The target was a GRAM domain-containing protein from Candidatus Bathyarchaeota archaeon.

Target sequence: MSERKLPLGETLIFEDSAKFIGGSTFLEAPLKGALVLTNQRIFFEEHVGRRDRRILIRLEVPLSILDQVKISRGGFLSRPVVTLIYRSKENTLEQPSFIVKDYDSWKASFSRVSIGGLRIA

Starting minibinder sequence: SNEEYKKEMRKIKEPILFELEIAAYIVEEYLERTGGDDKEAEKILAKLEYRITRVQNEIEELAQ

Co-folded model of the target and the binder:
Amino acid sequence: MSERKLPLGETLIFEDSAKFIGGSTFLEAPLKGALVLTNQRIFFEEHVGRRDRRILIRLEVPLSILDQVKISRGGFLSRPVVTLIYRSKENTLEQPSFIVKDYDSWKASFSRVSIGGLRIA
Amino acid sequence: SNEEYKKEMRKIKEPILFELEIAAYIVEEYLERTGGDDKEAEKILAKLEYRITRVQNEIEELAQ
Repeated sequence: MSERKLPLGETLIFEDSAKFIGGSTFLEAPLKGALVLTNQRIFFEEHVGRRDRRILIRLEVPLSILDQVKISRGGFLSRPVVTLIYRSKENTLEQPSFIVKDYDSWKASFSRVSIGGLRIA
Repeated sequence: SNEEYKKEMRKIKEPILFELEIAAYIVEEYLERTGGDDKEAEKILAKLEYRITRVQNEIEELAQ
């Protein structure tokens, strides 16, 4: 609910509370924060501290390098999960996964940005 | 056939997914009842959640 400040020309599409649960060569799970999609990138902000929350961008993926997004609604005892699939600058295949709250909004939001060849599964 | 293979692989993976979900539920319940301050259990839960996600994605790919 805090208003996000983005660089000029970058537009917020959707954001949701998120828990990073793994799939990154460079970042250890778990981390709690927010997953944020803009017209240019998707990034994860860790919310650190309880009273004076600090916000740290821990993972950032330009849409231009994002190969696929998998969005699972969840199952019997599981919650919705967004998985980002891309190749890092270090040439590793990355598949970071985030438990999120709003499956339908994430699916709709990624559909809005998929015109450029992004696969959504 | 390829479709028969996919169906059989799903039958193998679905019980595995169920057992992982039960394990994660138990760890999550433990954390709720103990106030959520066991950091090693939080790491274990995240690993289970990640494995569940991978298996779910595999099952969904086999259904396509």

All structures and binding effects described here were computed, not measured.

## Trial 1: E28→D

E28, in the binder's first helix, formed a salt bridge with target R79, and E28→D shortened it by one carbon. The binder with this change was expected to bind about as avidly as the starting design, which remained the current lead. D28 made no steady target contact, suggesting that the bridge contributed little.

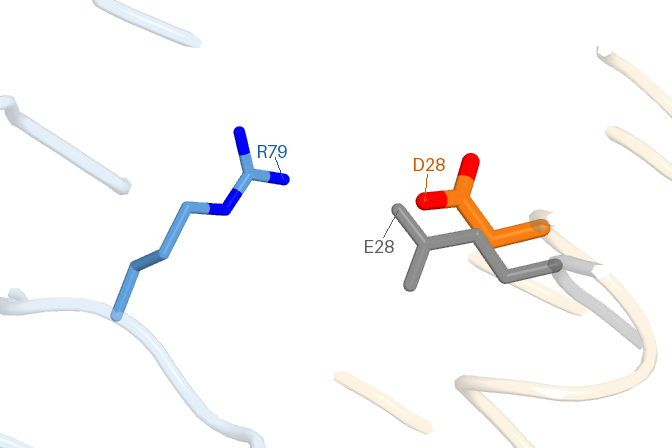
E28→D beside target R79, with the old side chain in gray, the new one in orange and the target residue in blue. These views use one predicted model apiece and draw its polar contacts as dashes; a bond that most other predictions lack is treated as absent in the text.

## Trial 2: E28→P

E28→P replaced the same partner of target R79 with proline. In the predictions, this variant seemed to bind less strongly than the current lead. The bridge disappeared again, but since aspartate had lost it harmlessly, the likelier cause was proline's tendency to disrupt a helix.

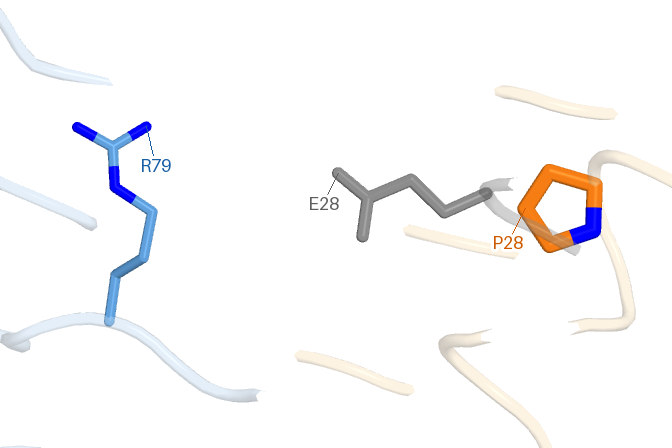
E28→P, shown with target R79.

## Trial 3: E42→R

E42, in the binder's second helix, only grazed target P30, and E42→R reversed its charge. For this variant, the interface was predicted to bind far worse. The binder could not be placed reliably on the target, so no particular contact could explain the loss.

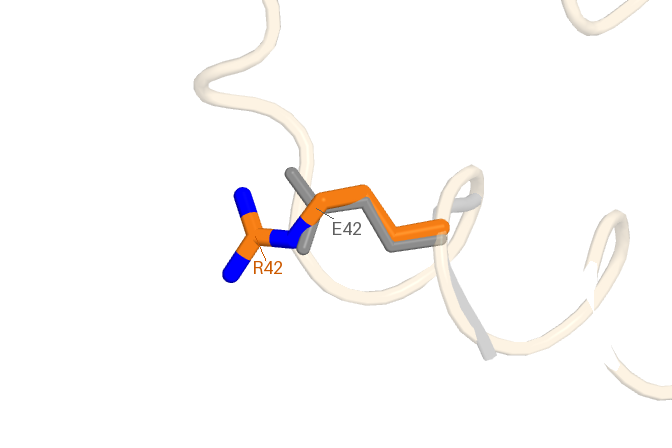
E42→R, with no target residue near enough to be drawn.

## Trial 4: E49→R

E49, in the binder's second helix, formed salt bridges with target K19 and R79 and rested against I21 and I99. E49→R made it positive. The variant's computed affinity sank below that of the current lead. R49 kept both isoleucine contacts and hydrogen-bonded to the backbone of target L77, but both bridges were gone. A positive charge probably fitted poorly between two basic residues.

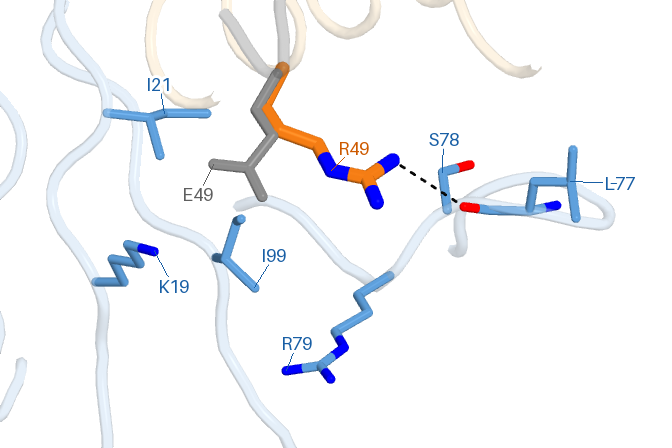
E49→R among target K19, I21, L77, S78, R79 and I99.

## Trial 5: E49→L

E49→L offered a nonpolar side chain to the same target site of two isoleucines and two basic residues. The change left the design a weaker predicted binder. L49 touched only target I21, and binder Q56 lost its hydrogen bond to target S78. New bonds from binder E21 to the target backbone at G75, L77 and S78 apparently could not replace the missing salt bridges.

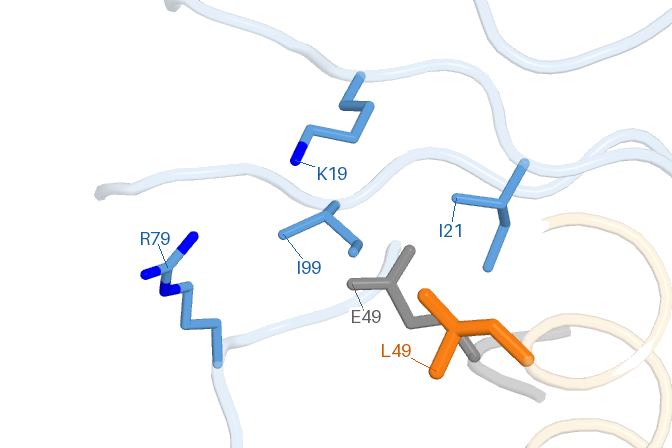
E49→L with target K19, I21, R79 and I99.

## Trial 6: E49→I

E49→I put a β-branched hydrocarbon where glutamate had bridged target K19 and R79. With isoleucine in place, the binder was modelled as binding far more loosely. I49 lay against target I21, R79 and I99, and neighboring contacts shifted: binder Y25 replaced F18 against target F76, while binder E21 and Q56 lost their hydrogen bonds to target S78. Nonpolar contact seemed a poor substitute for charge pairing.

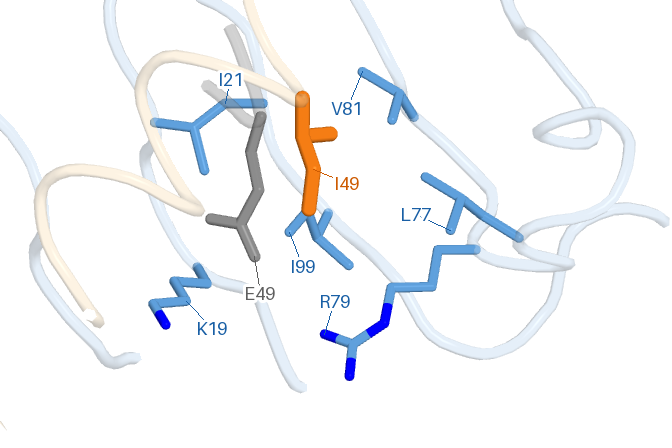
E49→I among target K19, I21, L77, R79, V81 and I99.

## Trial 7: E29→K

E29, in the binder's first helix, had no lasting contact with the target. The binder with E29→K was expected to bind more avidly than the current lead, and the change was carried forward. K29 made no steady contact either, so direct interactions did not explain the gain. Longer-range electrostatics or a better charge balance along this glutamate-rich helix may have contributed.

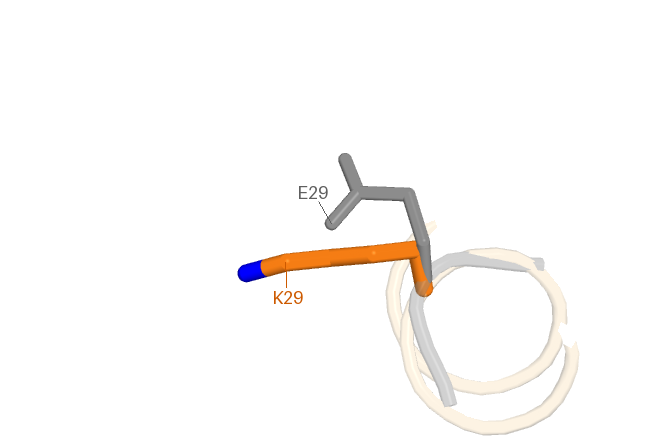
E29→K, with no target residue within drawing range.

## Trial 8: Q56→D

In the current lead, Q56 of the second helix lightly brushed target S72, G74, G75 and S78. Q56→D made it shorter and acidic. This variant appeared in the predictions to bind much less strongly. No reliable bound arrangement emerged, leaving the cause uncertain, although a charge beside these uncharged residues may have been costly.

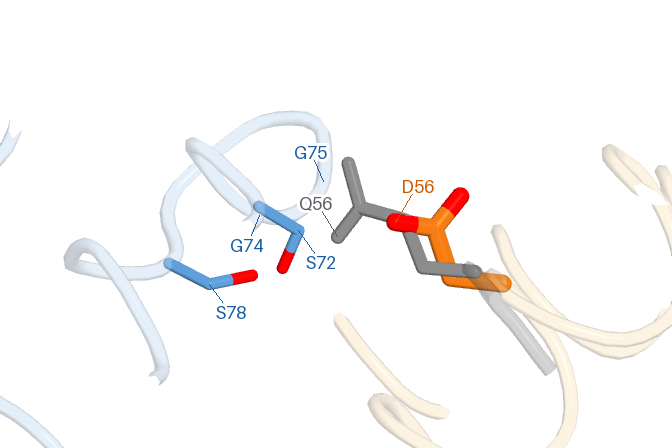
Q56→D near target S72, G74, G75 and S78.

## Trial 9: Q56→E

Q56→E presented an acid to the same target serines and glycines while preserving glutamine's length. The resulting interface was computed to bind worse. E56 hydrogen-bonded to target S78, yet both acids had now fared poorly. The site probably disfavored a negative charge, which is expensive to withdraw from water without a positive partner.

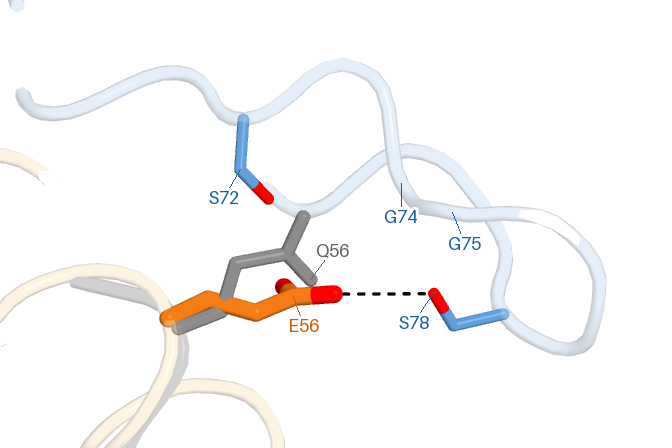
Q56→E with target S72, G74, G75 and S78.

## Trial 10: E42→K

E42→K placed lysine where the binder's glutamate had skimmed target P30. The variant's predicted affinity fell below that of the current lead. K42 made the same glancing contact, so packing offered no explanation. Together with the arginine result, this suggested that positive charge was unwelcome here.

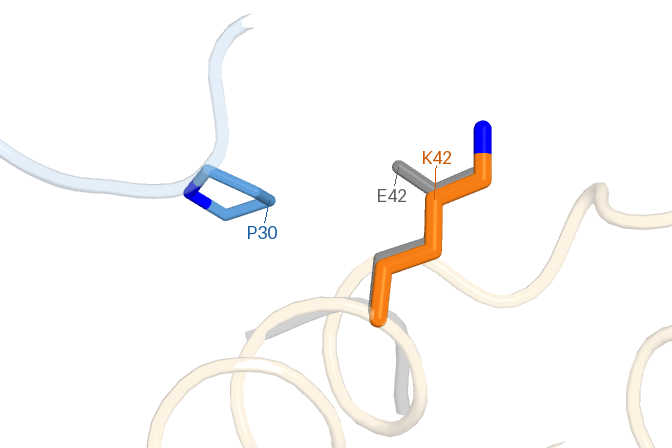
E42→K beside target P30.

## Trial 11: Y50→F

Y50, in the binder's second helix, lay across target I21, G22, G23 and S97, and Y50→F removed its hydroxyl. The change left an about equally good predicted binder and was not kept. F50 covered the same residues, so the ring probably did the work, as glycines leave backbone exposed for a flat side chain to rest on.

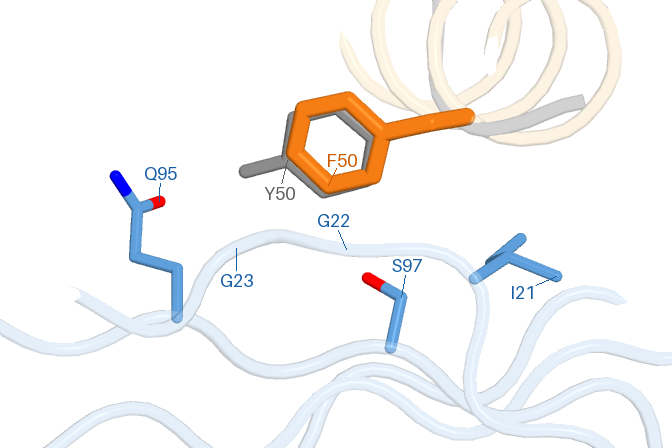
Y50→F with target I21, G22, G23, Q95 and S97.

## Trial 12: E21→K

E21, in the binder's first helix, leaned on target L77 and hydrogen-bonded to S78. Once E21→K was made, the binder was predicted to bind more tightly, and this variant became the current lead. K21 lay against target F76 and L77 and hydrogen-bonded to the F76 backbone. Lysine plausibly suited this loop because its hydrocarbon stem can cover nonpolar side chains while its amine reaches a carbonyl.

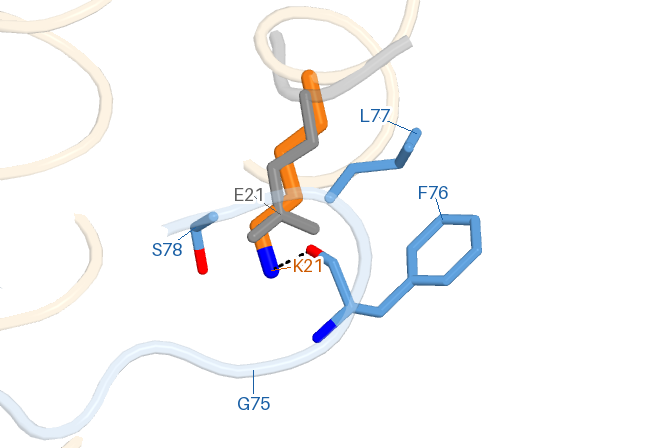
E21→K beside target G75, F76, L77 and S78.

## Trial 13: E49→Y

E49→Y substituted an aromatic ring for the binder glutamate that still paired with target K19 and R79. This binder was expected to bind far less avidly than the current lead. Y49 contacted target I21 and I99 and hydrogen-bonded to R79, but a neutral hydroxyl apparently could not stand in for a carboxylate.

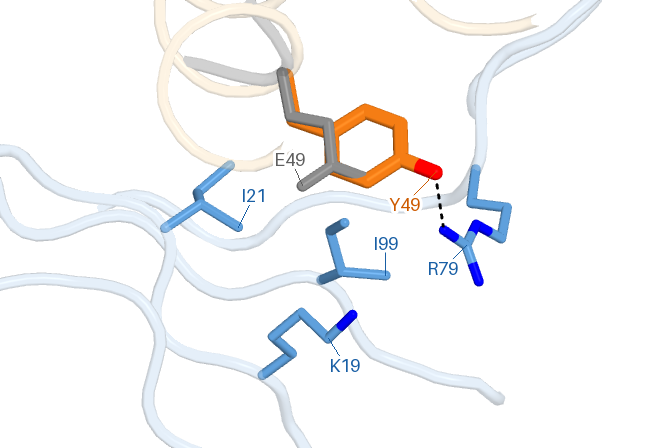
E49→Y among target K19, I21, R79 and I99.

## Trial 14: I22→M, E28→L and E49→H

I22→M, E28→L and E49→H were made together. Binder I22 had grazed target L77, E28 had paired with target R79, and E49 had engaged target K19, R79, I21 and I99. By prediction, the variant seemed to bind far less strongly than the current lead. Its position on the target was too uncertain to assign contacts. Losing E49 was a plausible cause, but the three effects could not be separated.

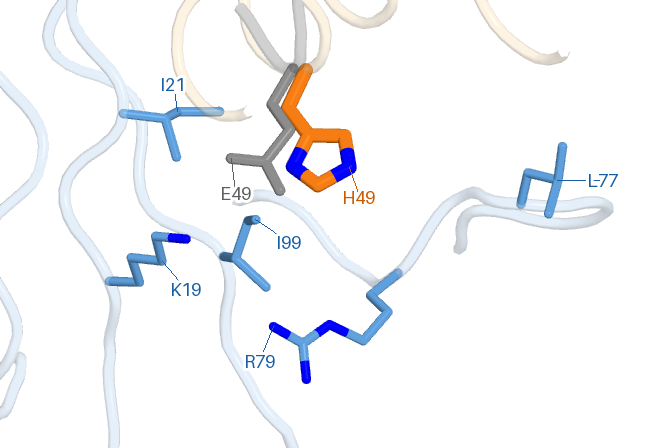
E49→H with target K19, I21, L77, R79 and I99.

## Trial 15: E28→S

E28→S exchanged the first-helix partner of target R79 for a small, neutral residue. The modelled interface bound essentially no differently, and the current lead kept E28. S28 had no persistent target contact, again implying that this salt bridge was dispensable.

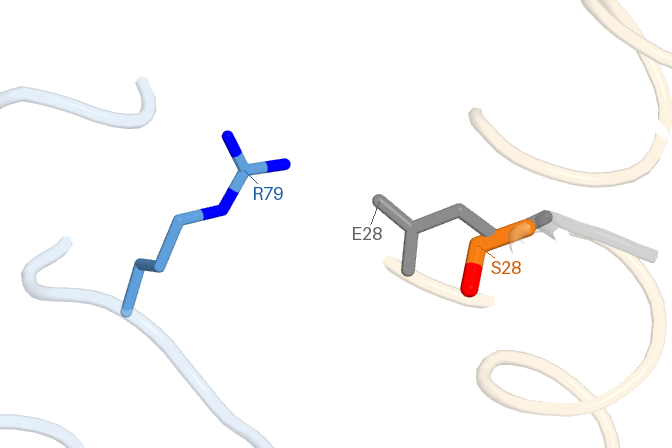
E28→S beside target R79.

## Trial 16: I52→V, E60→D and E61→D

I52→V, E60→D and E61→D shortened three side chains in the binder's second helix. I52 had made no steady target contact, E60 had hydrogen-bonded to target S72, and E61 had only just reached target K70. The variant's computed affinity rose above that of the current lead, and all three changes were kept. Neither V52 nor D60 held a target contact, whereas D61 formed a salt bridge with K70. That pairing may have helped, although no change was tested alone.

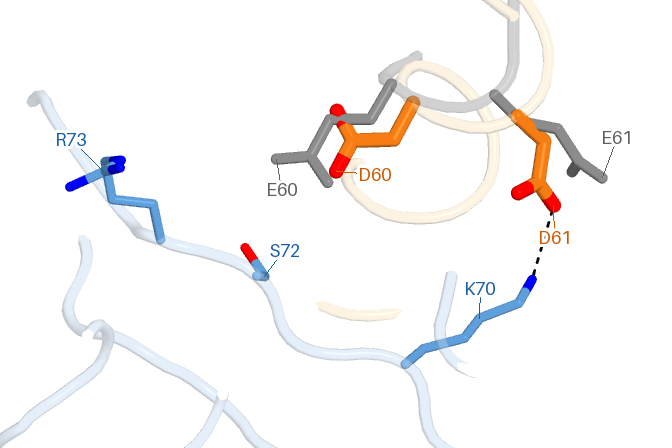
E61→D and E60→D near target K70, S72 and R73.

## Trial 17: E49→I

E49→I was tried again in the updated binder, where E49 retained its bridges to target K19 and R79. The change left a much weaker predicted binder. I49 touched target I21 and I99 without either bridge. Binder A46 gained contact with target I21, while binder K21 stopped packing against target F76. The repeated result suggested that the need for glutamate had outlasted the changes elsewhere.

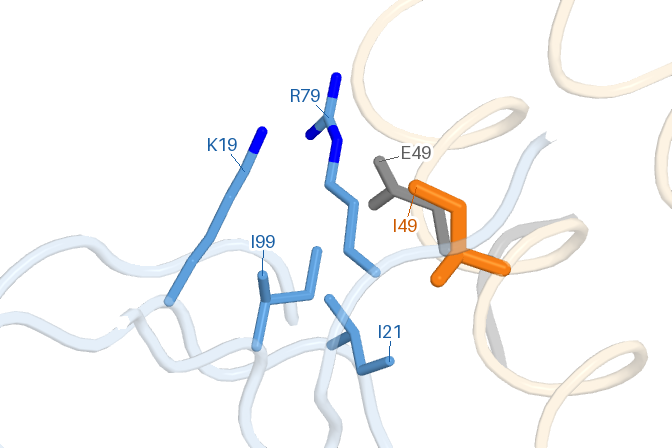
E49→I with target K19, I21, R79 and I99.

## Trial 18: N57→Q

N57, in the binder's second helix, rested against target K70, and N57→Q lengthened it. With glutamine in place, the binder was predicted to bind much as before, so N57 stayed. Q57 kept the contact and added a hydrogen bond to target T83, which perhaps only replaced one with water.

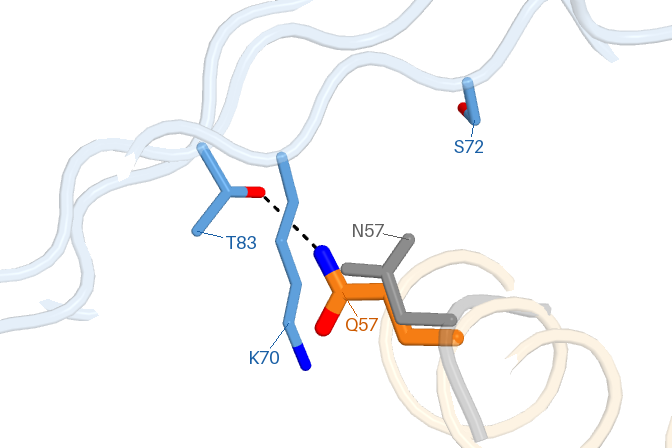
N57→Q near target K70, S72 and T83.

## Trial 19: N57→S

N57→S instead shortened this neighbor of target K70. The binder with serine was expected to bind about as avidly as the current lead, which was retained. S57 hydrogen-bonded to K70 and binder R54 to target Q95, while binder E49 lost its bridge to target R79. These gains and losses may have cancelled.

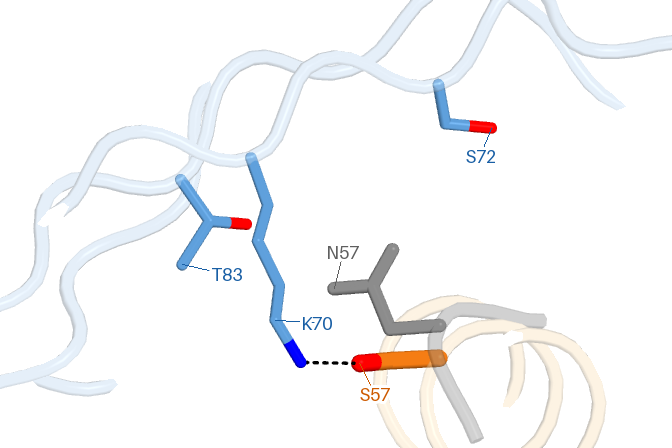
N57→S with target K70, S72 and T83.

## The final design

The best design carried E21→K, E29→K, I52→V, E60→D and E61→D. It was predicted to bind far better than the starting design, with a confidently modelled interface.

Final sequence: SNEEYKKEMRKIKEPILFELKIAAYIVEKYLERTGGDDKEAEKILAKLEYRVTRVQNEIDDLAQ

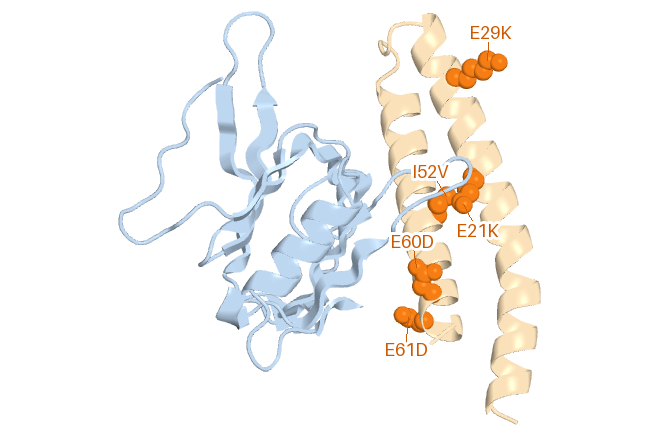
The final complex, with the target in pale blue, the binder in pale orange and side chains that differ from the start as orange spheres.

The predictions most clearly favored glutamate at binder position 49, pairing with target K19 and R79 while lying against I21 and I99. Beside it, either tyrosine or phenylalanine at position 50 covered the target's G22 and G23. At the target's F76 and L77, lysine was preferred to glutamate at binder position 21, flanked by F18 and Y25. Those two residues were never varied, nor were binder A46 and T53, which touched target P30 and V81, respectively.

The predictions also favored lysine at binder position 29, without a direct contact, and the combination of V52, D60 and D61, with D61 facing target K70. Binder position 57 accepted neutral polar side chains of different lengths, and position 28 did not need its salt bridge. The changes to avoid, by these predictions, were basic, aliphatic or aromatic residues at 49, acids in place of glutamine at 56, positive charge at 42 and proline at 28.